Student: Which surface does this minibinder cover? The target is a DUF488 domain-containing protein from Nitrososphaeria.

Target sequence: MTIYTDSLTNLSRYKSDYYRIAVSATLPFELQHKMDAWFYDLSPSKSLTDKFERDELDINEYTDLYQKEMSATPAISNIKWIKDYSRRNDVVLLCYEPENMNKCHRHILKQLIENS

Starting binder: ETELEKLLKKLKKLLKKNKKLNKNQKKKLKKHYDSLKEFIEENDDEDSEEYKIVAGFTESIIEHYTRILENQ

Co-folded model of the target and the binder:
Amino acid sequence: MTIYTDSLTNLSRYKSDYYRIAVSATLPFELQHKMDAWFYDLSPSKSLTDKFERDELDINEYTDLYQKEMSATPAISNIKWIKDYSRRNDVVLLCYEPENMNKCHRHILKQLIENS
Amino acid sequence: ETELEKLLKKLKKLLKKNKKLNKNQKKKLKKHYDSLKEFIEENDDEDSEEYKIVAGFTESIIEHYTRILENQ
């Protein structure tokens, strides 16, 4: 089966046959009730996000640092669970960034899960 | 009592107090409970990577559903 990435603004595209996982650092309660899980540990730290937004890191440095953050518990446990679950089920990883934002962590996370 | 047995009890409590969960949430939470129960019956090595994965994931699920139930 497939791991999808999308914006939270497109949540209505995904019905209950998807396992819907928010990977944002924050999530309003109204959206929490619509998720199957909220794994905020799969979002980058505020420090890392701030450095990237301030242009203190290029995309390669950001990617490397994000991957290091995801190697810790509980992030690594959730990554491995998603990989195993996605073998037989559709999963969608959701965060706030627009659909076509290639720099969003959800795309790096998808690759991390697929390669774990 | 193992860590996973403690987590299974927490999942059971969430299933019993599920008035505010919709049908999909109840179904998916029940699957998590049943999967953990089966895992515990088949596995007792607390130092294994697989045990640690199951424990970390289950804690994240418990946190998610606890927030939903406490805020509603």
């Amino acid at each position: 089966m497939t791991i999808y990435t999308d914006s939270l603004t497109n949540l209505s595209r995904y019905k209950s046959d998807y396992y819907r996982i928010a990977v944002s650092a924050t999530l309003p309660f109204e959206l929490q009730h619509k998720m199957d899980a909220w794994f905020y540990d799969l979002s980058p730290s505020k420090s890392l996000t701030d450095k990237f937004e301030r242009d203190e890191l290029d995309i390669n440095e950001y990617t490397d640092l994000y991957q290091k953050e995801m190697s810790a518990t509980p992030a690594i446990s959730n990554i491995k669970w998603i990989k195993d679950y996605s073998r037989r089920n559709d999963v969608v990883l959701l965060c706030y960034e627009p659909e076509n934002m290639n720099k969003c962590h959800r795309h790096i996370l998808k690759q991390l899960i697929e390669n774990s | 009592e193992t860590e996973l047995e403690k987590l299974l009890k927490k999942l059971k409590k969430l299933l019993k107090k599920n008035k505010k969960l919709n049908k999909n949430q109840k179904k998916k939470l029940k699957k998590h409970y049943d999967s953990l129960k089966e895992f515990i019956e088949e596995n007792d090595d607390e130092d294994s990577e697989e045990y640690k994965i199951v424990a970390g994931f289950t804690e994240s699920i418990i946190e998610h559903y606890t927030r939903i139930l406490e805020n509603q």

Tutor: Binder helix 2 lies against target S16, Y19, H33 and D36. Helix 3 runs from target K80 and W81, across the loop from M35 to Y40, to F29. All structures and binding outcomes here are computed, not measured.

Student: Is the F57I variant predicted to be a stronger binder?

Tutor: No, it is predicted to bind about as well, so the starting design remains the parent sequence. The pose changes, however. Binder F57 packs on target F39 and W81, whereas I57 meets L8, T9, P28, L31 and Y96. The tie therefore doesn't show that isoleucine suits the original site.

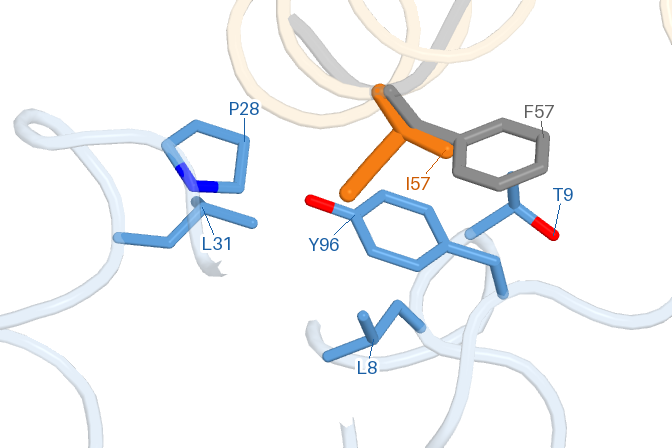
F57I near target L8, T9 and Y96, with the old binder laid onto the new pose, the old side chain gray, the new orange and target residues blue. In every panel, a dashed line is a polar contact in that particular model; a bond that most other predictions lack is treated as absent in the text.

Student: Is N24T, I53E, S60L and H64K together a predicted improvement on the parent sequence?

Tutor: No, a large step backward, with no reliable pose. In the parent, binder N24, S60 and H64 hydrogen-bond to target D36, N78 and the loop backbone respectively, while I53 packs on S77 and K80. Any of these substitutions could be responsible.

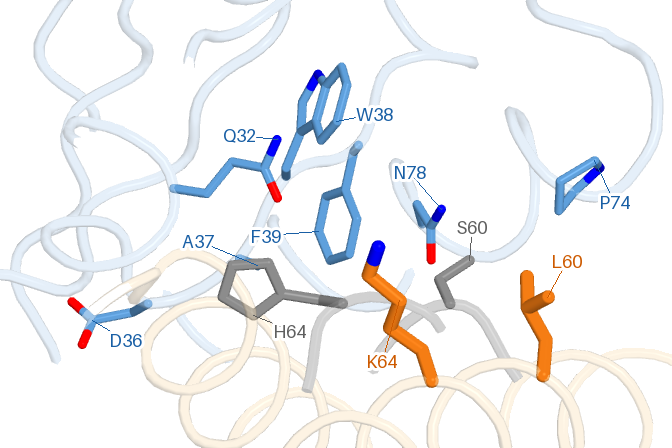
H64K and S60L laid onto the earlier pose, near target W38, F39 and N78.

Student: H64F: keep or toss, binding-wise?

Tutor: Keep; predicted binding improves greatly, making this the parent sequence. Histidine hydrogen-bonds to the backbone of target M35 and W38. Phenylalanine gives that up but packs more broadly, against Q32, M35, D36, A37 and W38. Burying a nonpolar ring here apparently outweighs those bonds. Binder N22 also gains a bond to the target's H33 backbone.

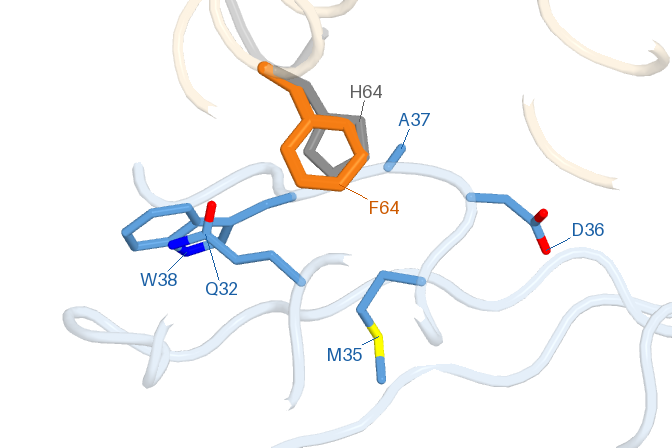
H64F with target Q32, M35, D36, A37 and W38.

Student: Which way does binding move with K28H, E49D, K52E and F57Y?

Tutor: Sharply downward in the prediction, and the binder's placement becomes uncertain. Binder K28 normally forms a salt bridge with target D36 and hydrogen-bonds to the S16 and Y18 backbone. Histidine is shorter and mostly neutral, but the substitutions also disturb E49's salt bridge to target K80 and F57's packing, so blame is unresolved.

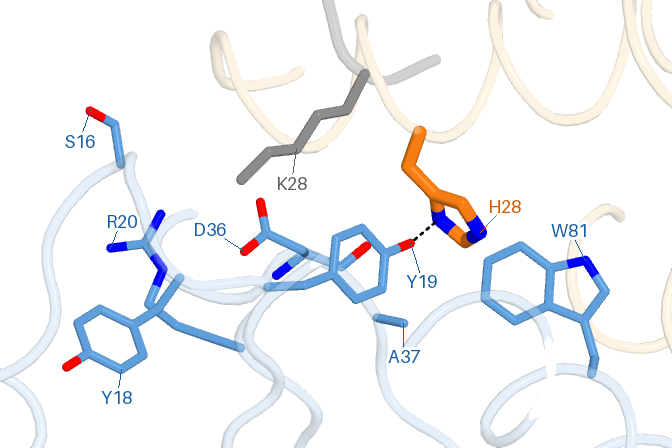
K28H near target S16, Y18, Y19 and D36.

Student: Do K28F, E49D, E63K and R67Q make a stronger binder?

Tutor: No, a far weaker one is predicted, without a dependable pose. Phenylalanine cannot supply lysine's polar bonds, and aspartate shortens the reach toward target K80. Binder E63's hydrogen bond to target Y40 and R67's packing on W38 are also at stake.

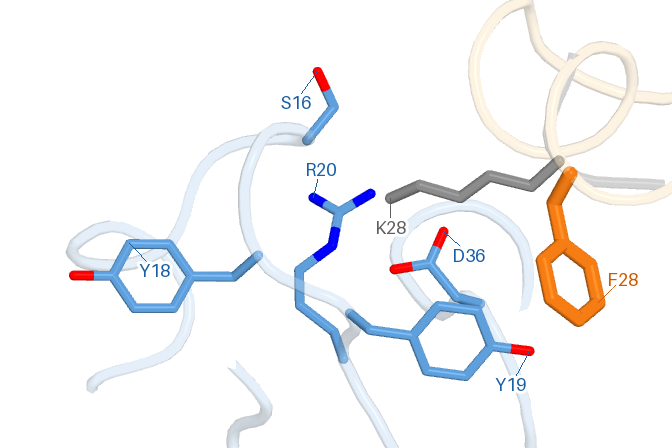
K28F laid onto the earlier pose, near target Y19, R20 and D36.

Student: Would Q25L with K28R improve on the parent sequence?

Tutor: No, the model puts it far behind and settles on no pose. Leucine cannot make binder Q25's bonds to the target's Q32 and M35 backbone. Arginine stays positive, but its larger head may fit poorly near the like-charged target R20. Either could matter.

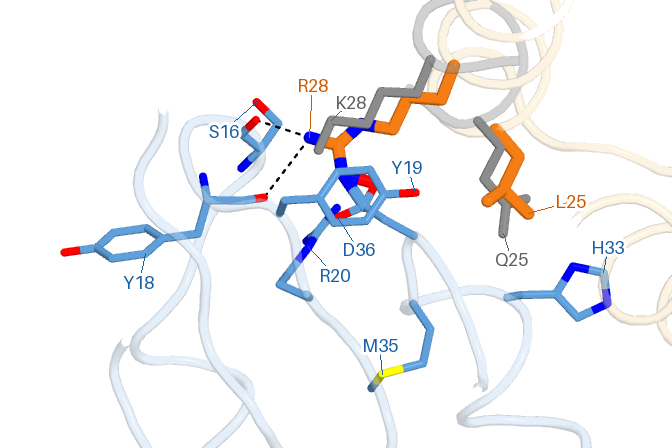
K28R and Q25L near target R20, H33, M35 and D36.

Student: Keep or toss K28R, F57A, I61R and F64Y?

Tutor: Toss; predicted binding worsens greatly, leaving no trustworthy pose. Alanine removes the ring lying on target F39 and W81, arginine adds charge where binder I61 grazes the target, and tyrosine adds a hydroxyl to the closely packed F64. Their effects cannot be separated from K28R's.

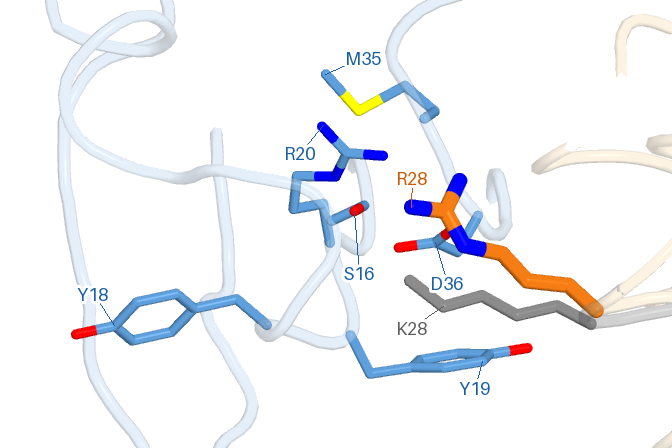
K28R laid onto the earlier pose, near target Y19, R20 and D36.

Student: What direction does binding take with F57L and Y65M?

Tutor: Steeply downward, as modelled, with the pose unresolved. Leucine offers target F39 and W81 no aromatic face, and methionine cannot reproduce binder Y65's hydrogen bond to the D36 backbone. Staying hydrophobic may not be enough at one or both positions.

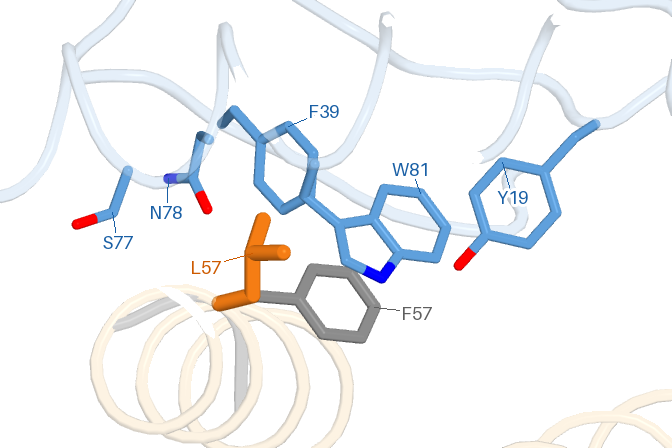
F57L laid onto the earlier pose, near target F39 and W81.

Student: Is the variant with L14I and E59K a stronger binder?

Tutor: Yes, it is predicted to be stronger and becomes the parent sequence. Neither position steadily touches the target, before or after. Elsewhere, binder K20's backbone bonds to target H33 and I68 packs on it, while E49 loses its packing on K80. The effect may be indirect; the contacts don't explain it.

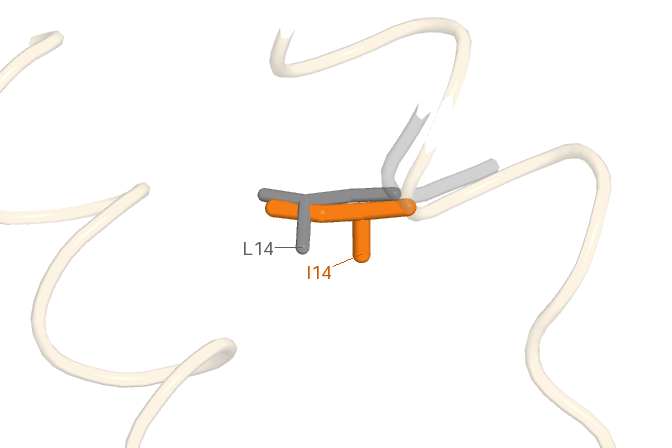
L14I, with no target residue close enough to draw.

Student: Is K52E alone an improvement?

Tutor: No, the prediction is roughly equal, and the parent sequence stands. Either side chain only brushes target S77, which probably explains why reversing the charge matters little.

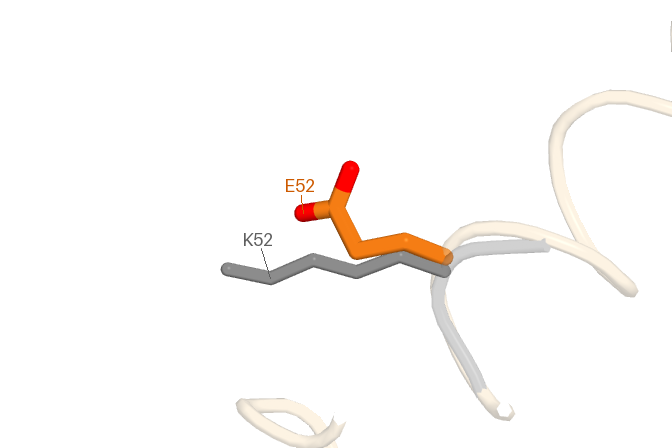
K52E, with no target residue close enough to draw.

Student: Q25S: keep or toss?

Tutor: Toss; expected binding falls sharply. Glutamine packs on target H33 and bonds to the Q32 and M35 backbone, whereas serine scarcely reaches H33. Binder E63 also loses its hold on target Y40. Serine seems too short for this position.

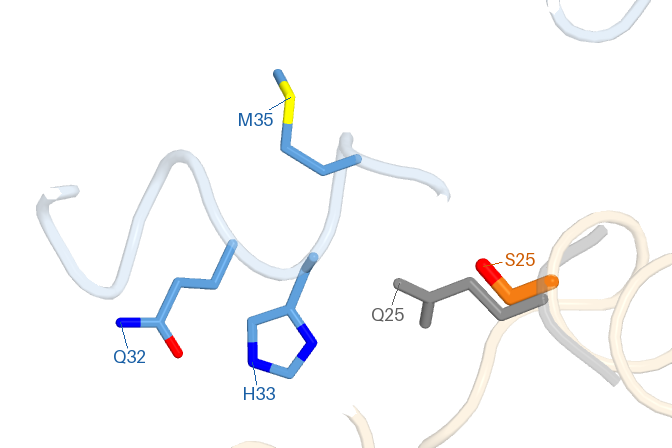
Q25S with target Q32, H33 and M35.

Student: Which way does S35M move binding?

Tutor: Far downward in the prediction. Neither serine nor methionine at binder position 35 has a lasting target contact, so the interface offers no explanation. The larger side chain might disturb the binder's own helix packing.

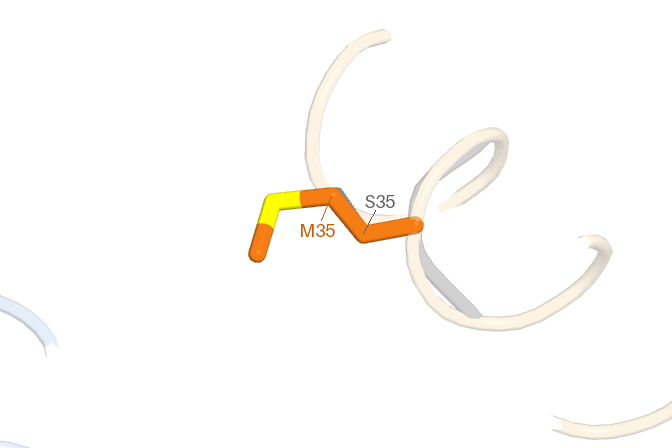
S35M, with no target residue close enough to draw.

Student: Is I68L a stronger binder?

Tutor: No, predicted binding is about the same, so isoleucine stays. Leucine preserves the packing on target Q32 and H33 and adds F29, while binder K20 loses its bond to H33. This spot appears to accept either branched hydrophobic shape.

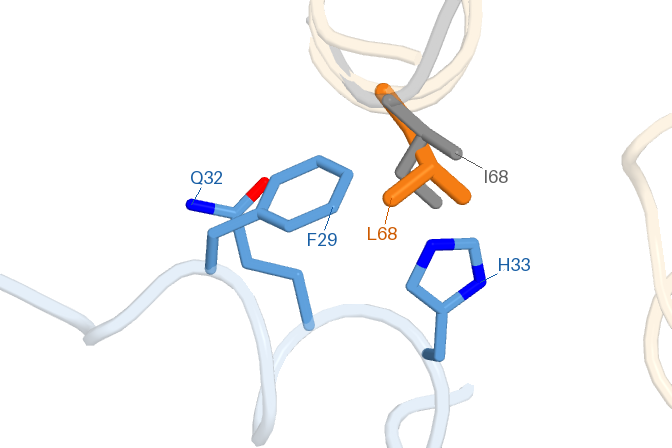
I68L with target F29, Q32 and H33.

Student: Does Q25E with R67K improve on the parent sequence?

Tutor: No, it is a large predicted step backward. Glutamate lacks the amide that donates hydrogen bonds to backbone carbonyls, and here it only skims target H33. Lysine loses arginine's packing on target W38 and Y40, perhaps for want of its flat head. Both may contribute.

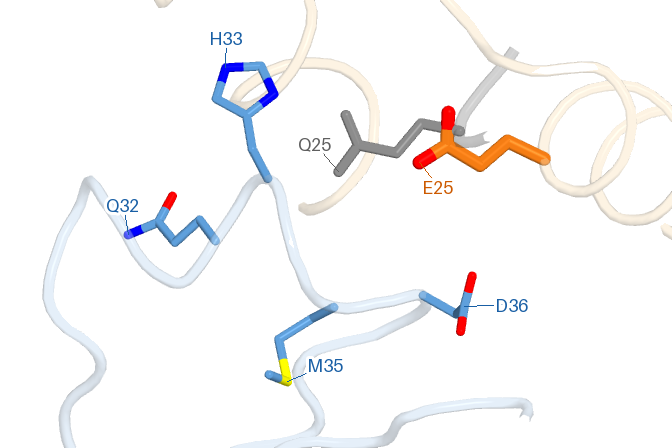
Q25E with target Q32, H33, M35 and D36.

Student: Keep or toss K28L?

Tutor: Toss; computed binding drops heavily, and no convincing pose remains. This design isolates binder K28. Leucine might still pack on target Y19, but it cannot pair with D36 or bond to the S16 and Y18 backbone. With the earlier replacements, this suggests a need for lysine's particular reach and charged tip.

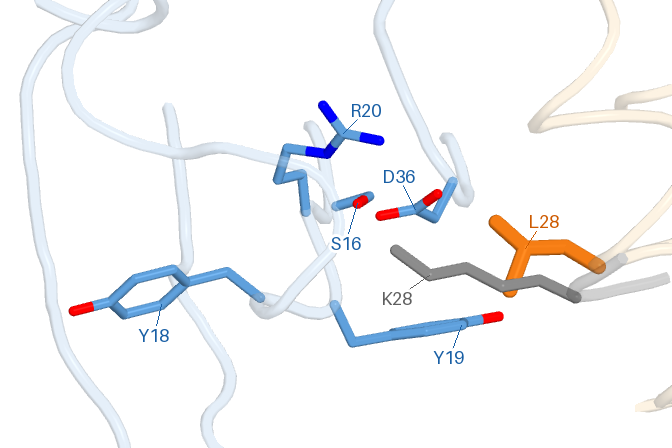
K28L near target S16, Y18, Y19 and D36.

Student: Where does binding go with K52E, A55L, G56Q and S60N?

Tutor: Upward in the prediction, giving a new parent sequence. Binder G56 hardly meets the target, but glutamine packs on T73, P74 and S77. N60 trades serine's bond to target N78 for one to the W38 backbone, still packing on F39. E52 stays peripheral, and L55 makes no steady contact. Positions 56 and 60 are plausible contributors, though neither is isolated.

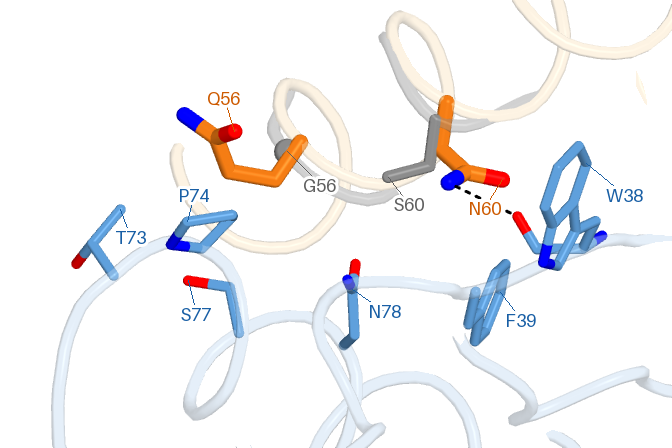
G56Q and S60N with target W38, F39, T73, P74 and S77.

Student: Do Q25R, I61M, F64V and R67K give a stronger binder?

Tutor: No, a much weaker one is expected, with no clear pose. Valine probably cannot fill the space binder F64 occupies between target Q32 and W38. The other substitutions alter contacts near H33, A37 and W38, so valine cannot take sole blame.

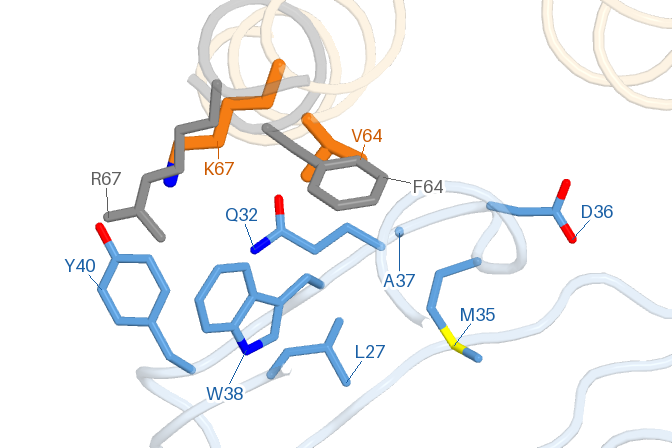
F64V and R67K near target Q32, M35, W38 and Y40.

Student: Is Q25E, Q56S, F57H and F64L together an improvement?

Tutor: No, a predicted step backward. Binder E25, S56 and H57 hydrogen-bond to target H33, N78 and Y19 respectively. But S56 loses glutamine's packing, L64 no longer packs on M35 or D36, and binder N24 lets go of S16 and D36. The new bonds apparently don't repay those losses.

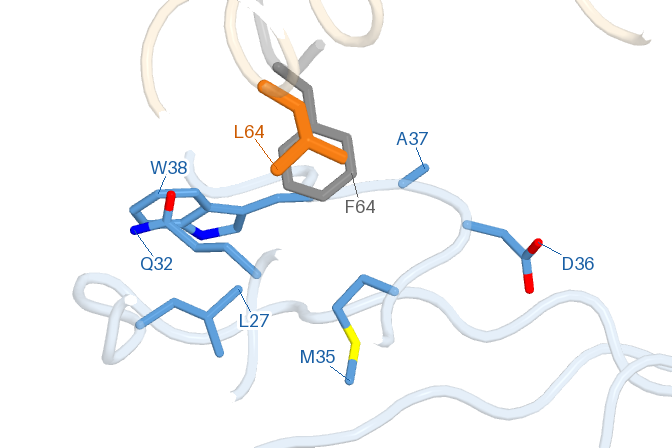
F64L with target Q32, M35, D36, A37 and W38.

Student: Q25M: keep or toss?

Tutor: Either; predicted binding is essentially unchanged, so glutamine stays. Methionine loses the backbone hydrogen bonds but still packs on target H33, and binder I61 gains packing on A37. Given serine's result, a long, neutral side chain may matter more than the bonds themselves.

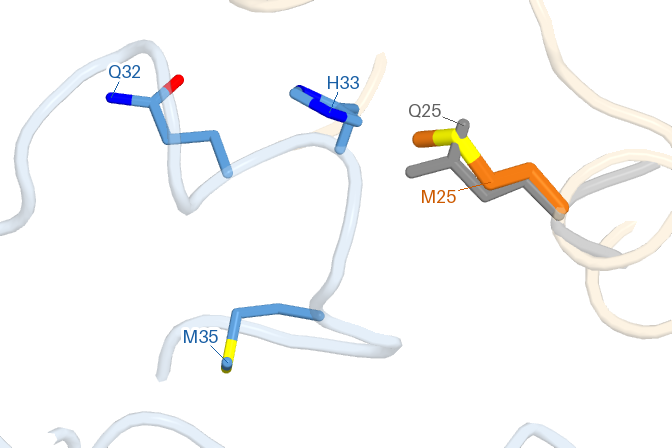
Q25M with target Q32, H33 and M35.

Student: Which design is best overall?

Tutor: The one carrying L14I, K52E, A55L, G56Q, E59K, S60N and H64F. It is predicted to bind far better than the start, with a confidently modelled interface.

Final binder: ETELEKLLKKLKKILKKNKKLNKNQKKKLKKHYDSLKEFIEENDDEDSEEYEIVLQFTKNIIEFYTRILENQ

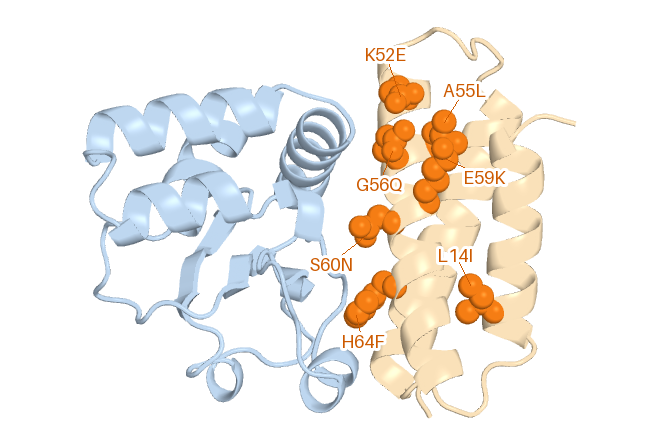
The final complex, with the target pale blue, the binder pale orange and side chains differing from the start as orange spheres.

Student: What does this target want from a binder?

Tutor: The predictions most clearly favor phenylalanine at binder position 64, against the target's Q32 to W38 stretch, and lysine at 28, bridging D36 and the nearby backbone. Position 25 suits glutamine or methionine against target H33, and 68 takes isoleucine or leucine.

With less direct evidence, they favor binder F57 on target F39 and W81, Q56 beside P74, N60 bonding to the W38 backbone and R67 on its side chain. They disfavor replacing K28, shortening position 25 to serine, and putting methionine at 35, even though that position has no steady contact with the target.